# Editing a minibinder against ribosomal RNA large subunit methyltransferase H

The target is ribosomal RNA large subunit methyltransferase H from Verrucomicrobiota.

Target sequence: MRVRILAAGKPALAYAKSGVEEYLKRLGRYGSYDLEYLKAGDSETVSAALLERSSGNFRIAMDERGEGLATQAWADKFAALEMRGDVKAVSFLIGASDGHTPELRKTCDAVWCLSKLTMQHELALVVLLEQLYRVATLRRGEPYHR

Starting binder sequence: GPLTPAERLRRLHRRHAPALRGEPELEAEFRAVFDELRADPELLDSLSPEFLELLYRSMIEAKARRDQ

In silico complex, binder last:
């Protein structure tokens, strides 16, 4: 099962550039993880592009309106998707700075949050990657947690 | 008792902030990350100390590269 991260706009902030590079490298040891940047833009344009680019995937919208899940719950969801056998790719969608459209949220298979507060999208991207790494290490029984 | 997530973040921030003196754009970036994380203690508690350290060290490394 491939894990794809689709994000609007490349990071400009030093911590985000470094964090993305580091955590994608770490994730590469645990499976197929890739990050694709879409053109930055307004919520409507970005949401349409995210849906088009993720067509046929199990879509998870990252949005503060979504379900907040502990690391074990993420791991359980991934295990369930793998057991289905018909999910070839899971896509995490990070939108424009003003968020996703209601249409995108309705269309996606799930809506999850990293925080109930609105988060700057470069920080959201690097936090998502760290959380995926925590999930990956947890699923193999490897140390990384507190 | 043990430090709260916010207290741990404040200590980490203080330890690294002096290294960013004379770099107002990077210092502002530090402050922005600090403010976002302390506003959500539940999120902050979910993040590893190693990850938080990476965030701060990456800004310091960016400053060092520019000074070369």
């Amino acid at each position: 099962m491939r894990v794809r991260i689709l994000a609007a706009g490349k990071p400009a902030l030093a911590y985000a550039k470094s964090g993305v590079e580091e955590y994608l490298k770490r994730l590469g040891r645990y499976g197929s993880y890739d990050l694709e940047y879409l053109k930055a833009g307004d919520s409507e344009t970005v949401s349409a592009a995210l849906l088009e680019r993720s067509s046929g995937n199990f879509r998870i919208a990252m949005d503060e309106r979504g379900e907040g899940l502990a690391t074990q719950a993420w791991a359980d969801k991934f295990a369930a998707l793998e057991m289905r056998g018909d999910v070839k790719a899971v896509s995490f969608l990070i939108g424009a700075s003003d968020g996703h459209t209601p249409e995108l949220r309705k269309t996606c298979d799930a809506v999850w949050c990293l925080s109930k507060l609105t988060m700057q999208h470069e920080l959201a991207l690097v936090v998502l990657l760290e959380q995926l790494y925590r999930v990956a290490t947890l699923r193999r029984g490897e140390p990384y947690h507190r | 008792g043990p430090l709260t997530p916010a207290e741990r973040l404040r200590r980490l921030h203080r330890r690294h902030a002096p290294a960013l003196r004379g770099e107002p754009e990077l210092e502002a970036e530090f402050r922005a990350v600090f403010d976002e994380l302390r506003a959500d203690p539940e999120l902050l508690d979910s993040l590893s100390p190693e990850f938080l350290e990476l965030l701060y060290r990456s800004m310091i490394e960016a400053k060092a590269r520019r000074d070369q």

All structures and binding outcomes here are computed predictions, and none has been measured by experiment.

## Design 1: L44R/M59Y

After L44R/M59Y, the predicted affinity is lower than that of the starting design, which remains the running best. In binder helix 4, Met59 rests against target Tyr15, and the larger tyrosine also reaches Ala14. Binder position 44 has no stable target contact either way. Elsewhere, packing is both gained and lost, so the contacts offer no clear cause.

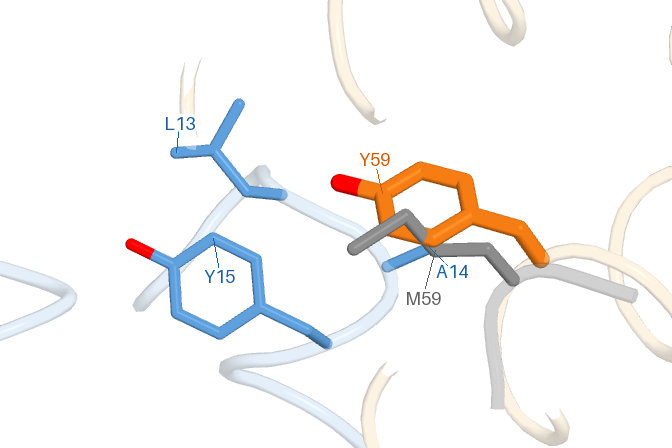
M59Y, with the old side chain in gray, the new one in orange, and target Leu13, Ala14 and Tyr15 in blue. Only one of the repeated predictions is pictured each time, with dashes for its possible hydrogen bonds; the description keeps to bonds found in a majority of the models.

## Design 2: S58Q/M59F

With S58Q/M59F, the modelled complex seems more loosely bound. Binder Ser58 only grazes the target, whereas glutamine lies against its Tyr15, Ser18 and Gly19. Phe59 keeps methionine's contact with Tyr15. However, binder Ser48 loses its backbone hydrogen bond to target Glu130, suggesting that added bulk on helix 4 disturbs the preceding loop.

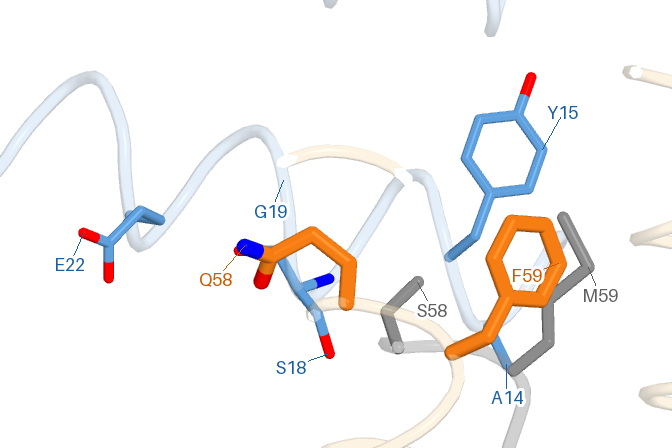
S58Q/M59F beside target Ala14, Tyr15, Ser18, Gly19 and Glu22.

## Design 3: E29I/L55W

The predicted interaction between the target and the E29I/L55W variant suffers greatly, and no reliable binding position emerges. In helix 2, binder Glu29 originally touches target Leu13 and hydrogen-bonds to the Ala14 backbone, a bond isoleucine's side chain cannot make. Tryptophan may also be too large where binder Leu55 meets target Tyr15. Either edit could be responsible.

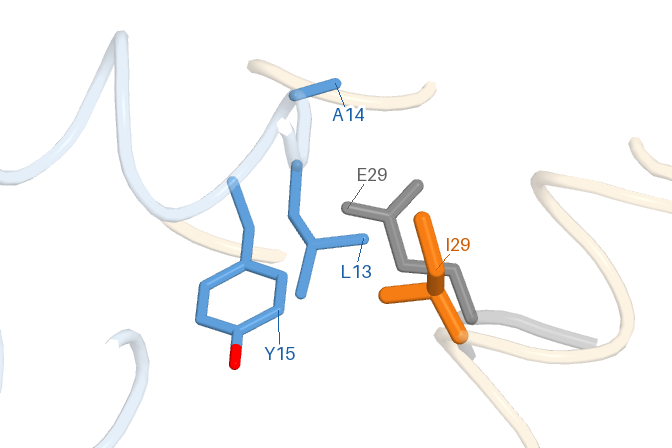
E29I laid onto the earlier pose, near target Leu13, Ala14 and Tyr15.

## Design 4: D40Q/D45Q/L54K

After D40Q/D45Q/L54K, the computed affinity is much lower. Binder Gln40 preserves aspartate's hydrogen bond to target Ser115 and its contact with Leu117, while position 45 stays unengaged. The likelier problem is binder position 54. Leucine lies against target Glu22 and Tyr23, but lysine gives up Tyr23 and brings a positive charge near the similarly charged Arg26.

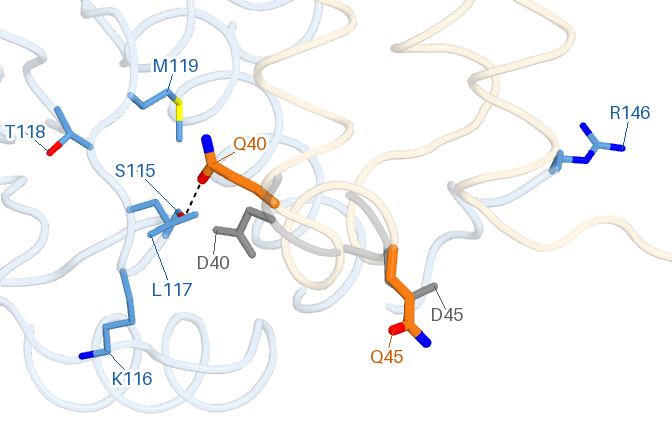
D40Q/D45Q with target Ser115 through Met119 and Arg146.

## Design 5: E36R/E50Q

With E36R/E50Q, the modelled complex seems about as tightly bound, and the running best is unchanged. Binder Glu36 hydrogen-bonds to the target's Gln120 backbone; arginine instead bonds to Ser115 and the backbone of Leu117 and Thr118, still touching Leu123. Binder Gln50 gives up glutamate's salt bridge to target Arg26 and leans on Tyr144. Both edits may be tolerated, or their effects may cancel.

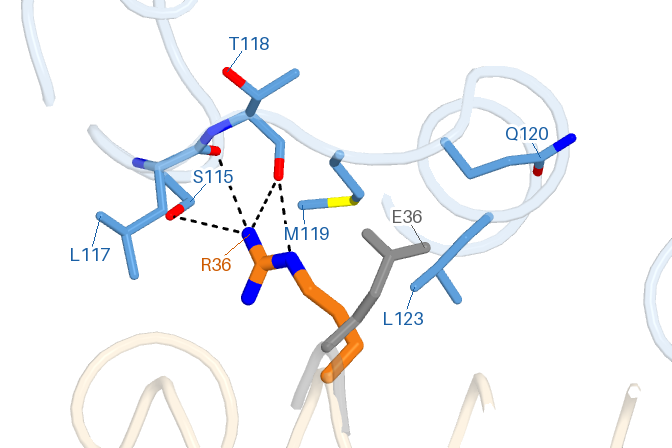
E36R among target Ser115, Leu117, Thr118, Gln120 and Leu123.

## Design 6: L43Y/S48Y

The predicted interaction with the L43Y/S48Y variant suffers badly, and the binder docks differently. Its loop residue Ser48 originally hydrogen-bonds to target Glu130 and Tyr144, but Tyr48 sits by Ser18, Gly19, Glu22 and Tyr23. Binder Leu43 only brushes the patch around target Met119, whereas Tyr43 bonds to Glu130 and meets Arg134 and Tyr144. The original arrangement may lack room for one or both rings.

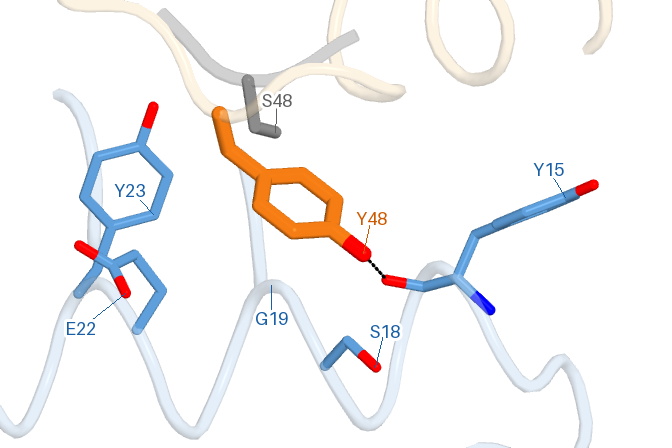
S48Y near target Ser18, Gly19, Glu22 and Tyr23, with the old binder laid onto the new pose.

## Design 7: L26W/S48R

After L26W/S48R, the expected affinity is far lower. Binder Trp26 makes fuller contact with target Ala14 than leucine does. Binder Arg48 still touches target Tyr144 but loses serine's hydrogen bonds to it and to Glu130. Together with the tyrosine variant, this suggests that the loop needs a small polar residue that can approach the target closely.

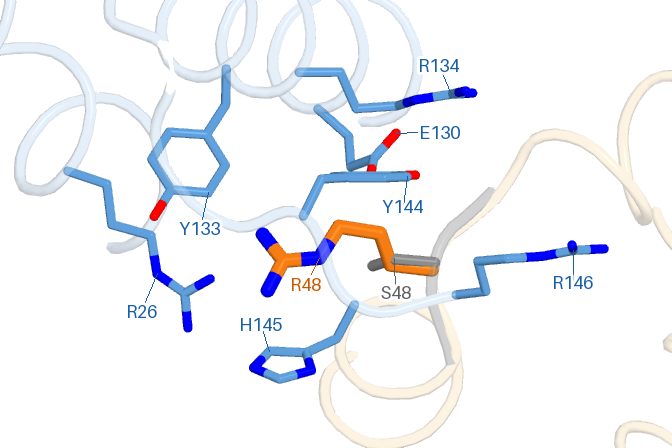
S48R with target residues including Glu130, Arg134 and Tyr144.

## Design 8: V33M/F51W/M59W

With V33M/F51W/M59W, the modelled complex seems much more loosely bound. Binder positions 33 and 59 stay against target Tyr15. Trp51 keeps phenylalanine's contacts with target Tyr23, Val126, Val127 and Glu130 and adds Leu123. Yet binder Glu50 loses its salt bridge to target Arg26, and binder Glu36 its packing against Gln120. The larger side chains may together prop the surfaces apart.

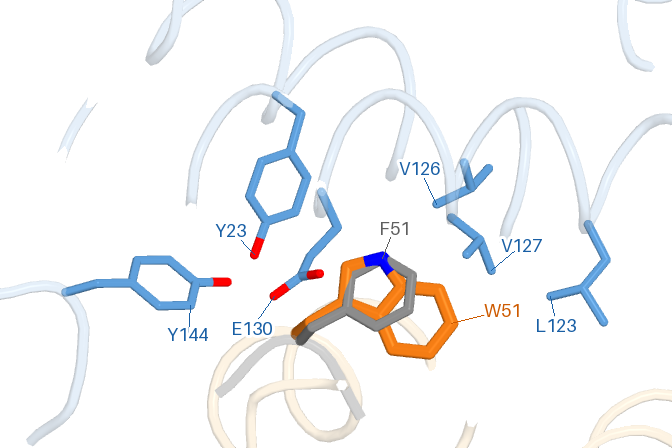
F51W among target Tyr23, Leu123, Val126, Val127 and Glu130.

## Design 9: E29K/L43V/D45K

The computed interaction with the E29K/L43V/D45K variant suffers severely, and the binder adopts another orientation. Its Lys29 loses glutamate's hold on target Leu13 and Ala14 and merely skims Ser18. Binder Val43 now meets target Tyr15 and Leu123, while position 45 remains unengaged. Lysine's side chain cannot accept a backbone hydrogen bond as glutamate can, which may contribute, but the rearrangement obscures individual effects.

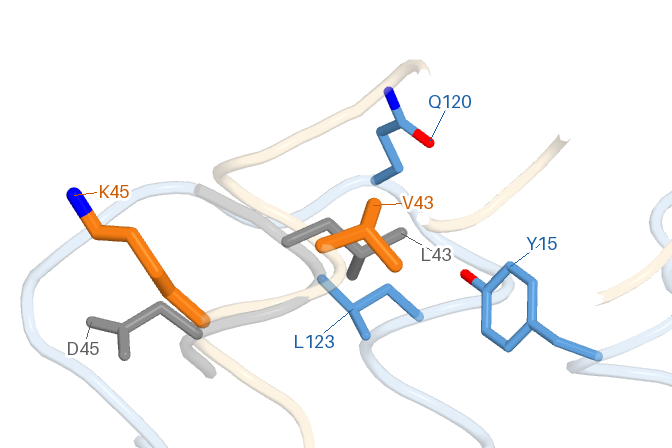
L43V/D45K with target Tyr15, Gln120 and Leu123, the old binder laid onto the new pose.

## Design 10: L26F/L43W/L54I

After L26F/L43W/L54I, the predicted affinity is far lower, and the binder's placement is too uncertain to assign contacts. Of the original binder residues, Leu26 grazes target Ala14, Leu43 lies near Met119 and Val127, and Leu54 rests on Glu22 and Tyr23. Crowding by tryptophan is plausible, although the other edits may share the blame.

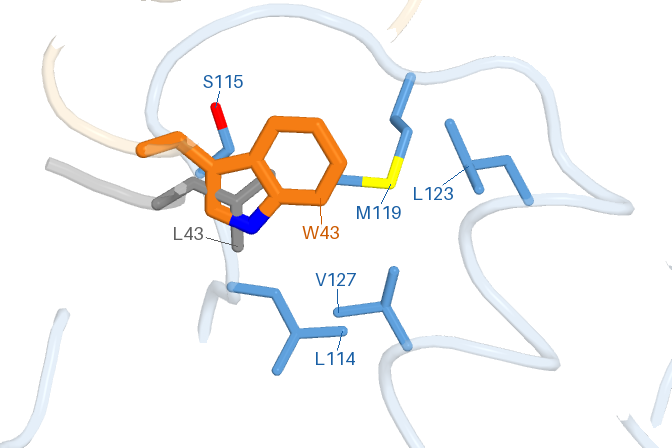
L43W with target Leu114, Ser115, Met119, Leu123 and Val127.

## Design 11: H16V/E36Q

With H16V/E36Q, the modelled complex seems more tightly bound, and this becomes the running best. Binder position 16, in helix 1, has no lasting target contact before or after. Gln36 keeps the hydrogen bond to the target's Gln120 backbone and the contact with Leu123. Binder Val33, Leu43 and Leu54 gain packing against target Leu123, Val127 and Gly19, respectively, while Phe51 loses target Tyr23.

A neutral amide is generally cheaper to bury than a carboxylate, which may suit this partly hydrophobic site. An indirect contribution from H16V remains possible, and both edits carry forward.

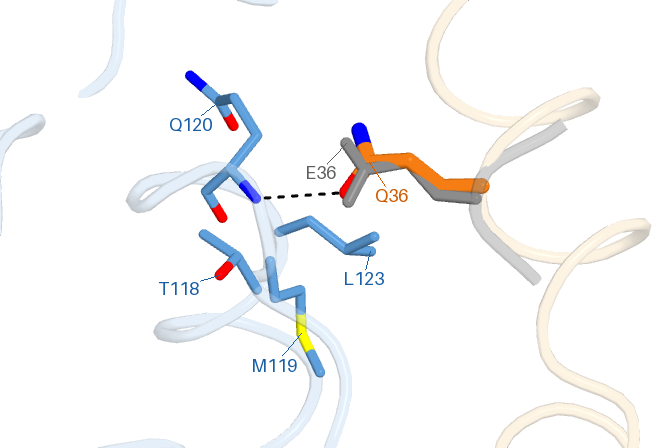
E36Q beside target Thr118, Met119, Gln120 and Leu123.

## Design 12: R8K/L43M/L47S

The predicted interaction with the R8K/L43M/L47S variant suffers heavily, leaving no dependable model of the complex. In the running best, binder Arg8 scarcely reaches target Arg146, Leu43 covers target Met119 and Val127, and Leu47 also meets Val127. Small, polar serine would cover this hydrophobic patch poorly, and methionine may fit it differently.

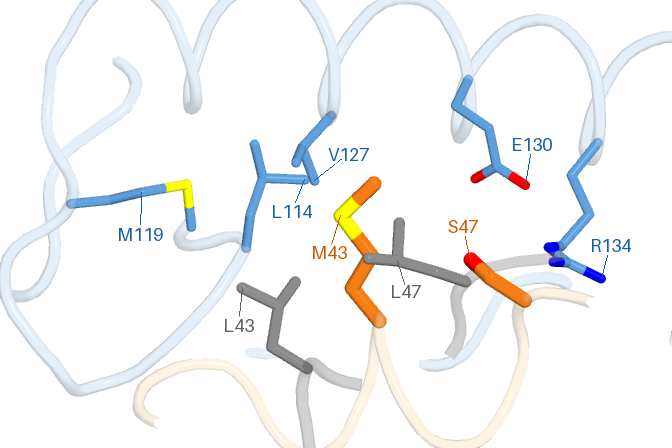
L43M/L47S laid onto the earlier pose, near target Leu114, Met119 and Val127.

## Design 13: F51L/L55I

After F51L/L55I, the computed affinity is lower. Binder Leu51 retains phenylalanine's contact with target Val126 and also touches Glu130, while Ile55 stays against target Tyr15. Among mixed changes elsewhere, binder Gln36 loses its hydrogen bond to target Gln120. Both replacements are hydrophobic, so side-chain shape probably matters along this face of helix 4.

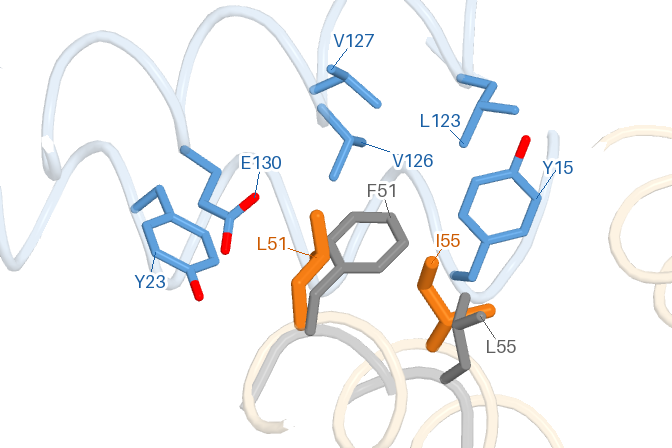
F51L/L55I with target Tyr15, Tyr23, Val126 and Glu130.

## Design 14: E27Q/E50D/L54F

With E27Q/E50D/L54F, the modelled complex seems more tightly bound, and all three edits join the running best. Binder Leu54 touches target Gly19 and Glu22, whereas phenylalanine extends across Ser18 and Tyr23 too. Glycine's lack of a side chain plausibly leaves room for a flat ring against the target helix.

Binder Asp50 keeps the salt bridge to target Arg26 and the contact with Tyr144, while position 27 remains unengaged. The gain comes despite some lost packing and the approach of binder Arg57 to the like charge of Arg26. L54F is the most suggestive edit, but its effect is not isolated.

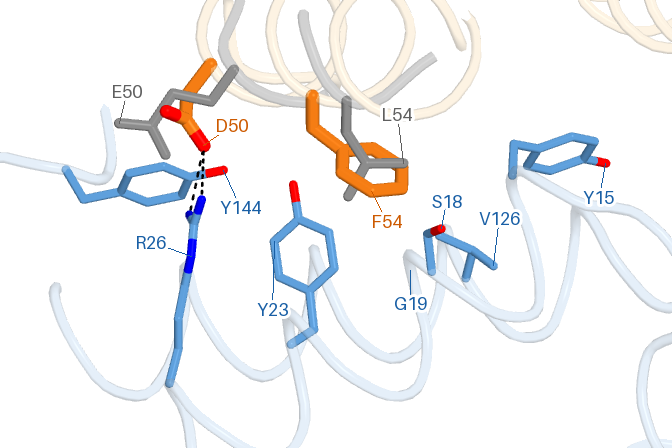
E50D/L54F with target Ser18, Gly19, Tyr23, Arg26 and Tyr144.

## Design 15: Y56I/M59L

The predicted interaction with the Y56I/M59L variant suffers. Binder Leu59 meets target Tyr15 more fully than methionine does, and position 56 has no stable target contact either way. However, binder Gln36 loses its hydrogen bond to target Gln120, and binder Arg57 its salt bridge to Glu22. Removing Tyr56 could alter the binder's internal packing, though the contacts do not establish this.

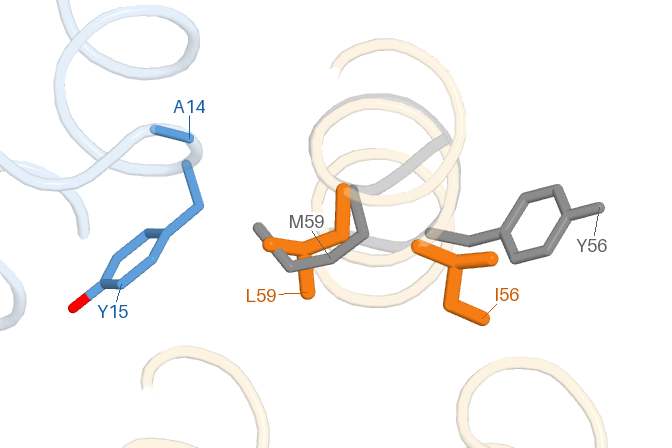
Y56I/M59L with target Ala14 and Tyr15.

## Design 16: R8F/L20V/L52R

After R8F/L20V/L52R, the expected affinity is much lower. None of the new side chains steadily contacts the target, and among the old ones Arg8 only brushes target Arg146. Even so, binder Ser48 loses its backbone hydrogen bond to target Glu130, and binder Arg57 its salt bridge to Glu22. The damage is presumably indirect, perhaps through the binder's fold.

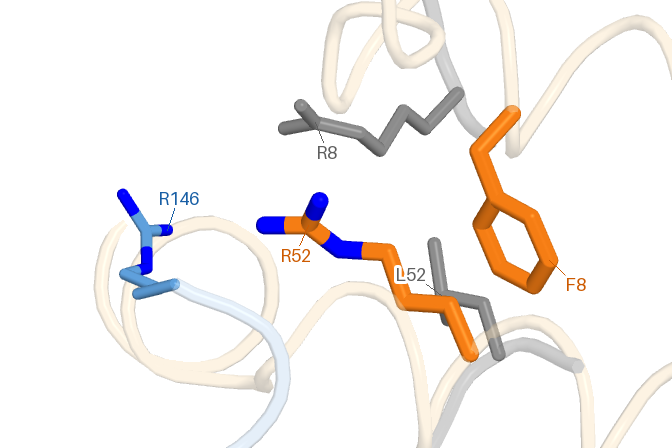
R8F/L52R with target Arg146.

## Design 17: E23D/A32M/M59L

With E23D/A32M/M59L, the modelled complex seems about as tightly bound, so the edits are not kept. Unlike alanine, binder Met32 reaches target Leu13, Tyr15 and Gln120. Binder position 23 stays unengaged, and Leu59, like methionine, only skims Tyr15. The added packing may be offset by the lost salt bridge between binder Arg57 and target Glu22.

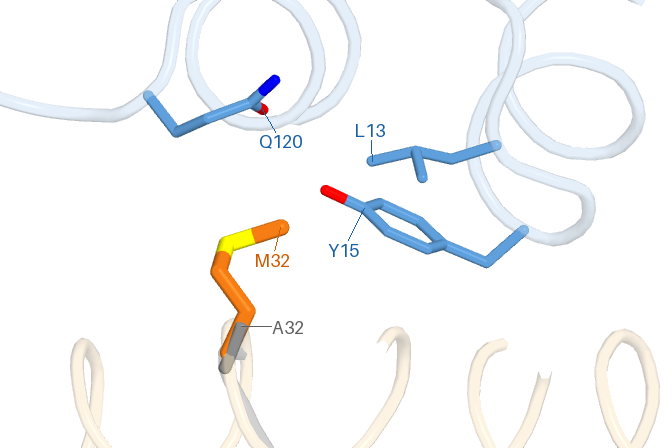
A32M beside target Leu13, Tyr15 and Gln120.

## Design 18: A39F/L43N

The computed interaction with the A39F/L43N variant suffers greatly, and the binder cannot be placed reliably. Its Ala39 lies just within reach of target Leu117, where phenylalanine may not fit. Replacing binder Leu43 with asparagine would also put a polar amide against hydrophobic target Met119. Either could explain the loss.

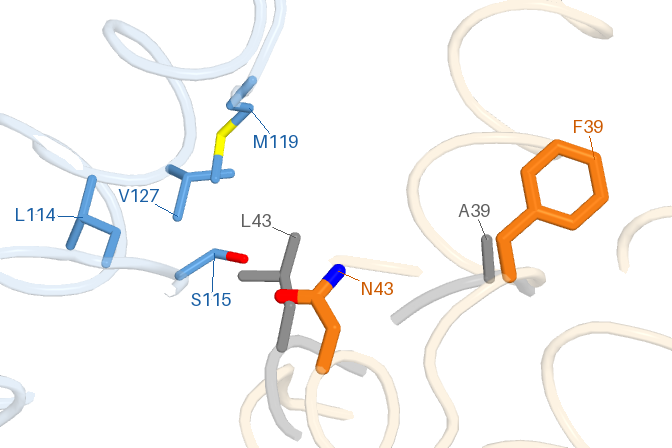
A39F/L43N laid onto the earlier pose, near target Leu114, Ser115, Met119 and Val127.

## The final design

Design 14 is the best overall. It carries H16V/E27Q/E36Q/E50D/L54F, has a confidently modelled interface, and is predicted to bind far better than the start.

Final binder sequence: GPLTPAERLRRLHRRVAPALRGEPELQAEFRAVFDQLRADPELLDSLSPDFLEFLYRSMIEAKARRDQ

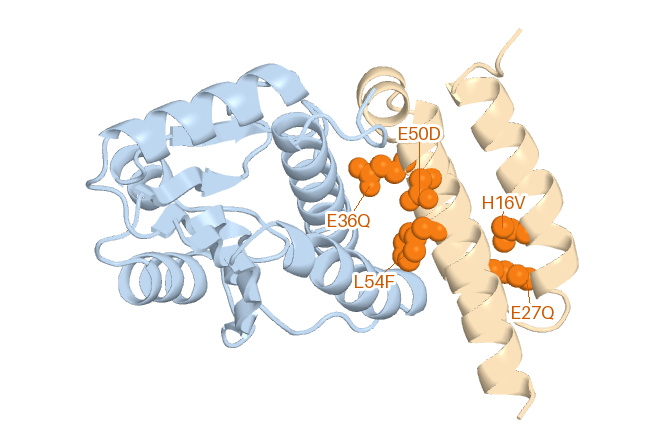
The final complex, with the target in pale blue, the binder in pale orange, and side chains that differ from the start as orange spheres.

## What this target wants from a binder

The predictions favor a closely fitted hydrophobic face on binder helix 4: Phe51 against target Tyr23 and Val126, Phe54 over target Gly19 and its neighbours, and Leu55 against target Tyr15, which binder Val33 also meets. Binder Leu43 and Leu47 cover target Met119 and Val127. Every design replacing Leu43 changes or loses its binding position, although always alongside other edits.

Around this face, the predictions favor specific polar partners. Binder Glu29 and a neutral Gln36 hydrogen-bond to the target backbone, Asp40 bonds to target Ser115, and a small Ser48 brings its backbone to target Glu130. Binder Asp50 and Arg57 pair with target Arg26 and Glu22, although each salt bridge is absent from a design that fares about as well as its parent.

The predictions argue against bulky residues at binder position 48, lysine at 54, loss of the hydrogen-bond acceptor at 29, and aromatic rings at 59. These warnings are inferred from combined edits. Added contact alone is a poor guide, since larger side chains often touch more of the target while predicted binding weakens.